# Mutating a nanobody against a gluconate 2-dehydrogenase subunit 3 family protein

The target was a gluconate 2-dehydrogenase subunit 3 family protein from a Rhodospirillaceae bacterium.

Target sequence: MNTTETSFTDAQTQSLRWVVDMIIPASTEDGLPSANDPVIFANILAAAQLRRDAVEAALSALDEVARESQGKDFAGLAPEGHLLTGAVETFRHAYPDEAGLLAMLTVQCYYRDDRVMSSLDMEARAPHPAGYDVDQGDWSLLEPVRGRPEFFRKTP

Starting nanobody, numbered sequentially along the chain: QVQLVESGGGLVQAGDSLRLSCAASGRTLSGYGMAWFRQAPGKEREFVAAILLNGWFTYYADSVRGRFTISKDNAKNTVNLRMNSLKSEDTAIYYCAAARMLFLDGYYSPEGYDYWGQGTQVTVSS

Every structure and outcome here was computed, and none was measured in an experiment.

## Mutant 1

The first mutant combined L53K, F103S, Y108M and Y113D. In CDR2, Leu53 had rested against target Ile23, Ile24 and Val107. Of the three CDR3 residues, only Tyr108 had reached the target, grazing Phe151.

Per the predictions, these mutations severely compromised binding, and the starting design remained the incumbent. No reliable pose emerged. A lysine charge in a hydrophobic patch was a plausible cause, though it was not tested alone.

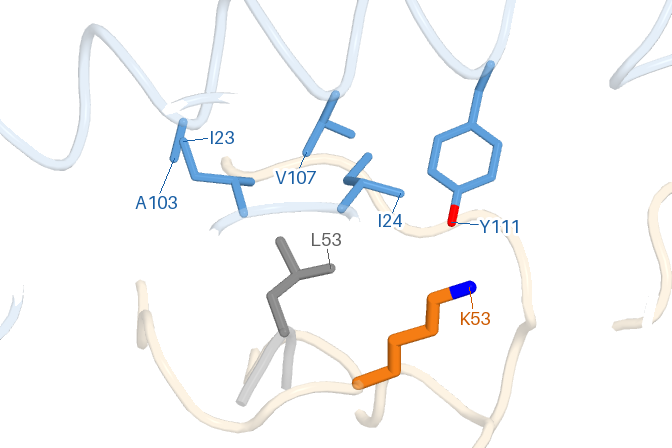
L53K near target Ile23, Ile24 and Val107, with the old side chain gray, the new one orange and target residues blue. These views use one predicted model apiece and draw its polar contacts as dashes; only those that persist from model to model count as bonds in the text.

## Mutant 2

F103L, L104P, D105G and Y108S all fell in CDR3. Leu104 had lain against target Met104 and Leu142, Asp105 and Tyr108 had brushed target Phe151, and Phe103 had lacked a consistent partner.

The modeled complex suggested roughly unchanged binding, so the incumbent stayed. In a shifted pose, Leu103 met target Tyr111 and Pro104 retained target Met104, while Gly105 and Ser108 sat free. The gain may have offset the losses.

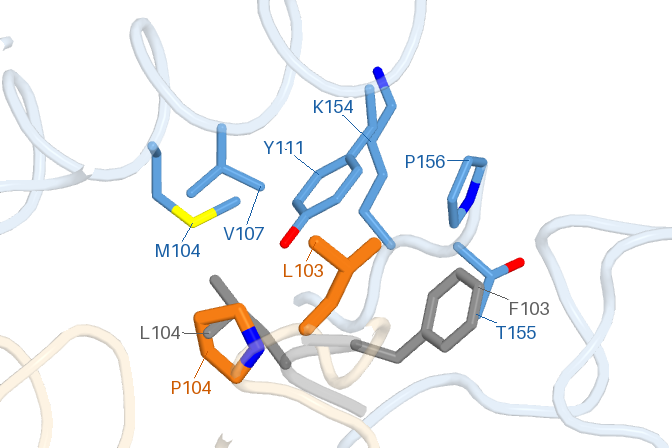
F103L and L104P near target Met104 and Tyr111, with the old binder overlaid on the new pose.

## Mutant 3

Next came G31N, M101F, F103P and D114N. Of the replaced residues, only Met101 had consistently engaged the target, at Tyr111 and Leu120.

When these were introduced, the predicted complex was tighter, and this mutant became the incumbent. The binder moved, with Asn31 skimming target Pro25 and Ser27, and Asn114 skimming target Arg125. Neither Phe101 nor Pro103 held a stable contact, so the contacts did not explain the gain.

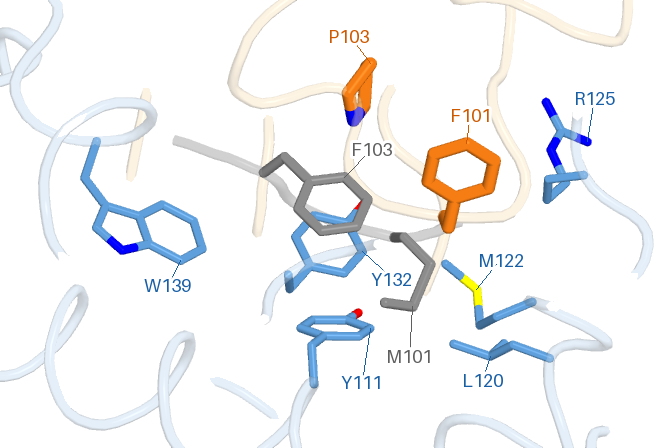
M101F and F103P with target Tyr111, Leu120 and Tyr132.

## Mutant 4

This mutant carried R27P, T28L, W56E and Y107T. In CDR1, Arg27 had leaned on target Glu29 and Thr28 had hydrogen-bonded to it. Trp56 had nestled among target Ile23, Val88, Arg92, Ala99 and Ala103, while Tyr107 had been unengaged.

With these in the incumbent, predicted binding declined sharply, and the binder could not be placed with confidence. Glutamate probably suited the largely nonpolar tryptophan site poorly, though the CDR1 changes could also have contributed.

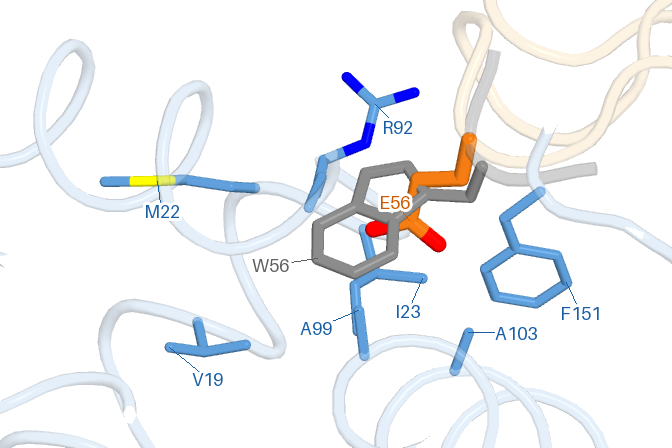
W56E overlaid on the earlier pose, near target Ile23, Arg92 and Ala103.

## Mutant 5

W56I came with F57Y, L104F and Y107I. Trp56 had occupied the site just described, Phe57 had contacted target Ala103, and Leu104 had contacted target Tyr132. Tyr107 had lacked a partner.

Together they greatly lowered predicted affinity, leaving no dependable pose. Isoleucine is hydrophobic but much smaller than tryptophan, so the site may need a broad ring, although the other mutations clouded that inference.

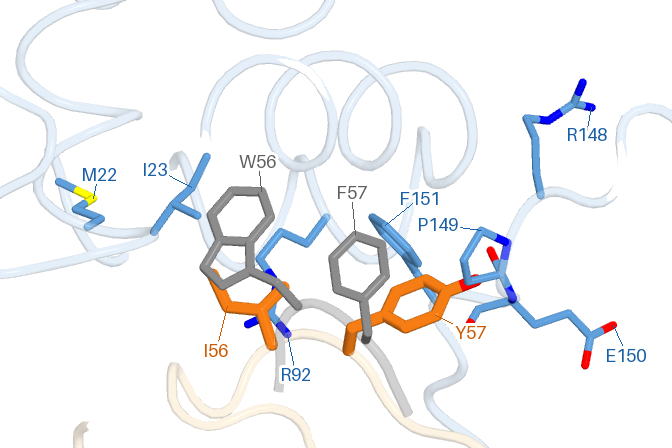
W56I and F57Y overlaid on the earlier pose, near target Ile23, Arg92 and Phe151.

## Mutant 6

L53V, Y108N and S109R were tried together. Leu53 had touched target Ile24 and Val107, whereas Tyr108 and Ser109 had made no lasting contact.

In the calculations, the trio appeared to boost binding, and it was carried forward. Val53 kept only target Val107, and Arg27 stopped leaning on target Glu29, but binder Asn54 gained a hydrogen bond to the backbone of target Ile23. The shorter, still hydrophobic valine may have let CDR2 settle differently.

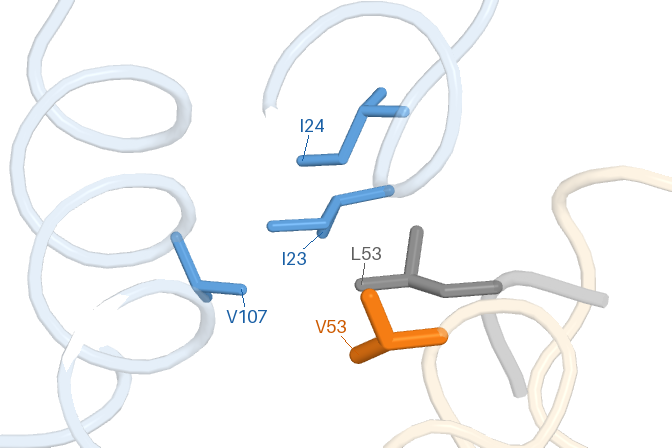
L53V beside target Ile23, Ile24 and Val107.

## Mutant 7

The mutations were N31I, F57P and F101V. Asn31 had lightly touched target Pro25, Ala26 and Ser27. Phe57 had covered target Ala103 and Met104, and Phe101 had by now settled against target Tyr111 and Leu120.

Modeling suggested far looser binding than the incumbent's and gave no trustworthy pose. Removing two aromatic rings probably cost hydrophobic packing, and proline may have distorted CDR2.

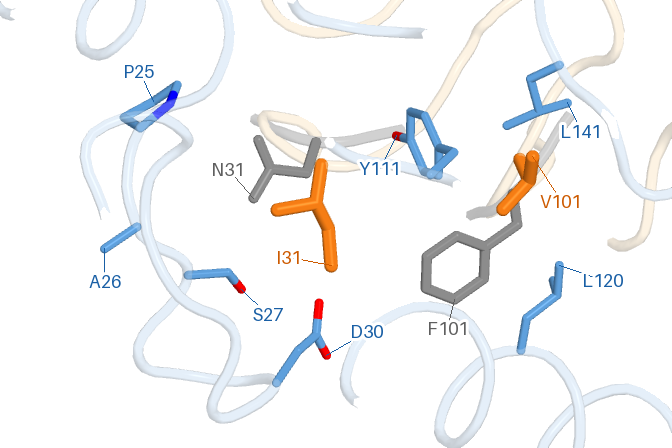
F101V and N31I overlaid on the earlier pose, with target Pro25, Ser27, Tyr111 and Leu120.

## Mutant 8

R27E, T28S, N54V and P103V followed. Arg27 had formed a salt bridge with target Asp30, Thr28 had hydrogen-bonded to target Glu29, and Asn54 to the backbone of target Ile23. Pro103 had been unengaged.

With these mutations, the predicted complex was much weaker and its geometry uncertain. Glu27 would plausibly be repelled by the two target acids, and a valine side chain cannot donate asparagine's hydrogen bond.

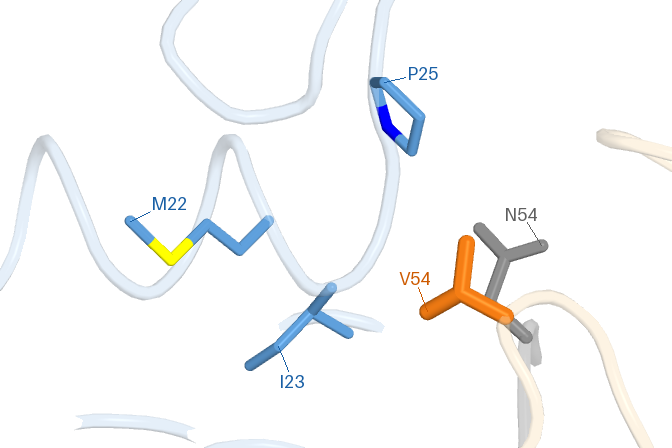
N54V overlaid on the earlier pose, beside target Met22, Ile23 and Pro25.

## Mutant 9

R27P and T28L returned alongside N31R and P103L. Arg27 and Thr28 had held target Asp30 and Glu29, Asn31 had grazed target residues 25 to 27, and Pro103 had lacked a partner.

When these entered the incumbent, computed binding declined. Arg31 hydrogen-bonded to target Tyr110 and the Pro25 backbone, and Leu103 brushed target Leu141. However, Pro27 merely grazed target Glu29 and Leu28 sat free. Binder Asn54 also lost its bond, and Phe101 left target Tyr111. The new bonds apparently could not repay these losses.

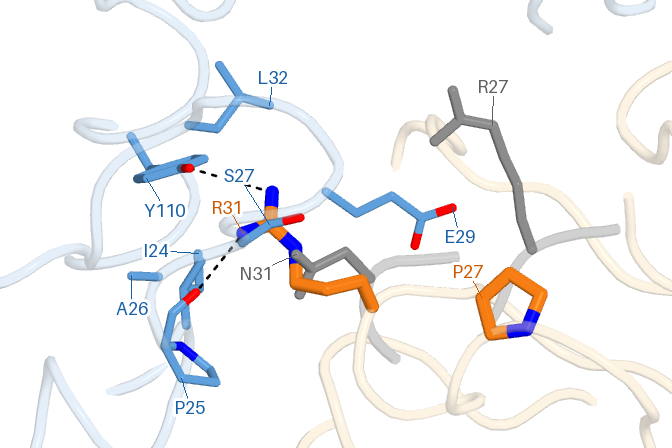
N31R and R27P with target Pro25, Ser27, Glu29 and Tyr110.

## Mutant 10

This mutant combined G55Y, L104H and Y115L. The Gly55 backbone had hydrogen-bonded to target Arg92, Leu104 had rested on target Leu142, and Tyr115 had just reached target Glu123.

The combination lowered predicted affinity. Tyr55 kept the backbone bond and added packing against Arg92, while binder Asn54 switched from target Ile23 to Met22. His104 and Leu115 had no stable contacts. The more polar histidine may have been a poor match for leucine's nonpolar site.

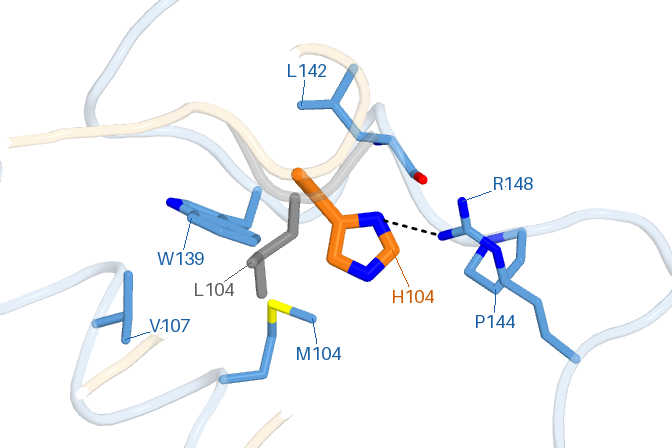
L104H with target Met104, Val107 and Leu142.

## Mutant 11

T28I, N31D, G55T and L102F came next. Thr28 had bonded to target Glu29 and Gly55 to target Arg92. Asn31 had skimmed target residues 25 to 27, and Leu102 had been unengaged.

Per the predictions, binding appeared badly compromised, with no pose firm enough to interpret. Isoleucine lacks threonine's hydroxyl, and Asp31 would add negative charge near the target's acids, so either could have been responsible.

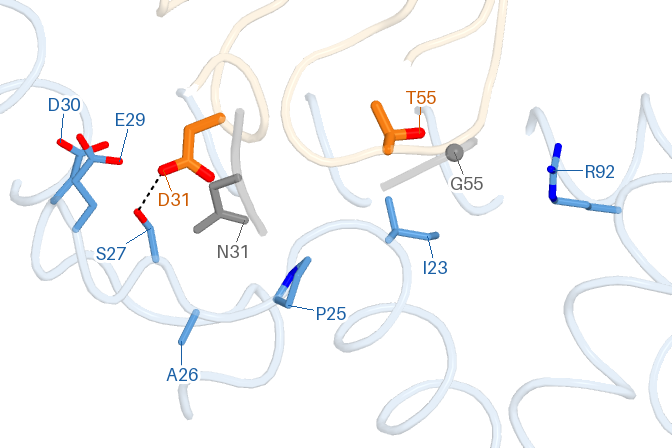
N31D and G55T with target Pro25, Glu29, Asp30 and Arg92.

## Mutant 12

M34V, T58I, G106L and N114I changed residues with little or no contact. Only Asn114 had reached the target, faintly, at Glu123, His128 and Ala130.

The modeled complex suggested tighter binding, making this the incumbent. Ile114 lay against target Arg125 in a shifted pose. Binder Arg27 regained target Glu29, Arg100 bonded to the backbone of target Ser119, and Phe101 added target Tyr110, although Asn54 lost its bond. The benefit may have been partly indirect, through repositioned loops, and no single mutation could be credited.

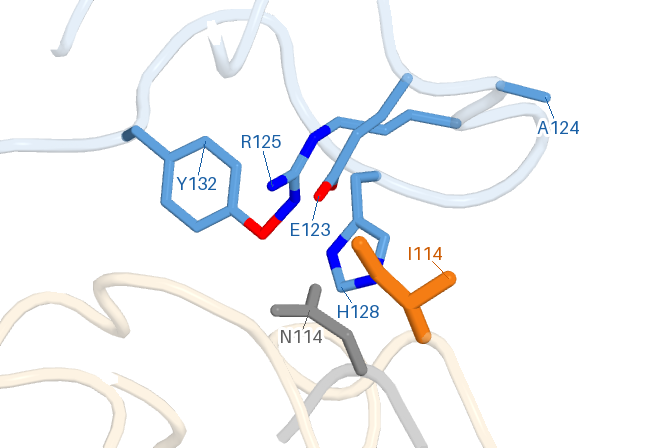
N114I beside target Glu123, Arg125 and His128.

## Mutant 13

Y59F, F101L, L106Y and Y107F were combined. Phe101 had been surrounded by target Leu32, Tyr110, Tyr111, Val116 and Leu120. Tyr107 had grazed target Leu141, while Tyr59 and Leu106 had lacked steady partners.

After these changes, the predicted complex was weaker. Leu101 lost target Leu32 and Tyr110, although binder Arg100 picked up Leu32. The other new residues sat free. Leucine probably filled this hydrophobic site less fully than the ring had.

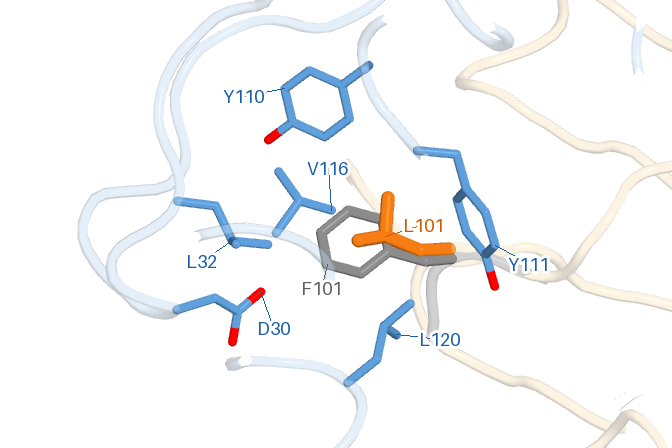
F101L among target Leu32, Tyr110, Tyr111, Val116 and Leu120.

## Mutant 14

This mutant carried R27S, F57P and G112E. Arg27 had engaged target Glu29 and Asp30, Phe57 had covered target Ala103, Met104 and Leu142, and Gly112 had made no stable contact.

When they were introduced, expected binding fell steeply, and no convincing pose formed. Both mutants containing F57P had now fared badly, casting suspicion on proline there, though the removed salt bridge offered another explanation.

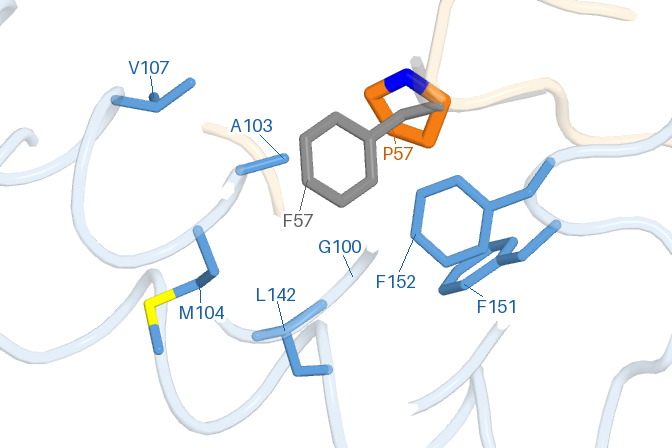
F57P overlaid on the earlier pose, near target Ala103, Met104 and Leu142.

## Mutant 15

T28E came with I58L and P103D. Thr28 had hydrogen-bonded to target Glu29, Pro103 had come to rest on target Tyr132, and Ile58 had been unengaged.

These mutations greatly lowered predicted affinity. Glu28 sat close to target Glu29, while Leu58 and Asp103 held no contacts. As the binder moved, its Arg45 met target Trp139 and Phe101 left target Tyr110. Repulsion between the glutamates and lost packing were likely contributors.

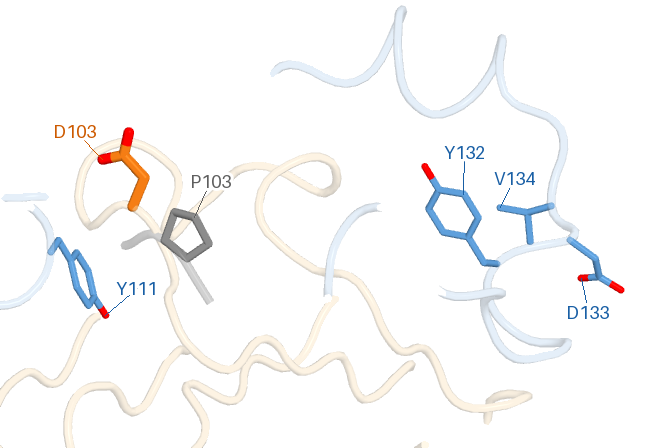
P103D with target Tyr111, Tyr132 and Asp133.

## What this target wants from a binder

Mutant 12 was the best design, with far stronger predicted binding than the start. It accumulated the mutations of mutants 3, 6 and 12, with isoleucine superseding asparagine at position 114.

Final sequence: QVQLVESGGGLVQAGDSLRLSCAASGRTLSNYGVAWFRQAPGKEREFVAAILVNGWFIYYADSVRGRFTISKDNAKNTVNLRMNSLKSEDTAIYYCAAARFLPLDLYNRPEGYIYWGQGTQVTVSS

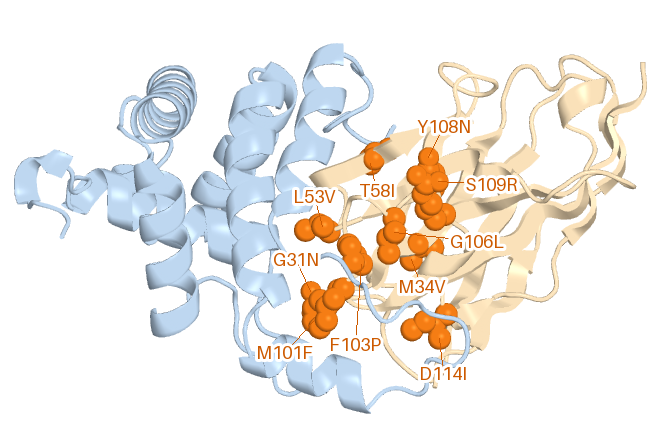
The final complex, with the target pale blue, the binder pale orange and side chains that differ from the start as orange spheres.

The predictions favored aromatic side chains on the target's hydrophobic helical surfaces: Trp56 against target Ile23, Val88, Arg92 and Ala103, Phe57 against target Ala103, Met104 and Leu142, and Phe101 in the site around target Tyr110 and Tyr111. The binder's nonpolar Val53, Pro103, Leu104 and Ile114 supplied further packing.

They also favored positive charges and hydrogen-bond donors facing the target's acids. Binder Arg27 and Arg100 paired with target Asp30, Arg100 also engaged target Glu123 and Ser119, and Thr28 bonded to target Glu29. Elsewhere, the Gly55 backbone held target Arg92.

The predictions disfavored mutants with acidic residues at binder positions 27, 28, 31 or 103, a charge at 53, proline at 57, or smaller replacements for Trp56 or Phe101. Because mutations always came in groups, each of these preferences remained an inference.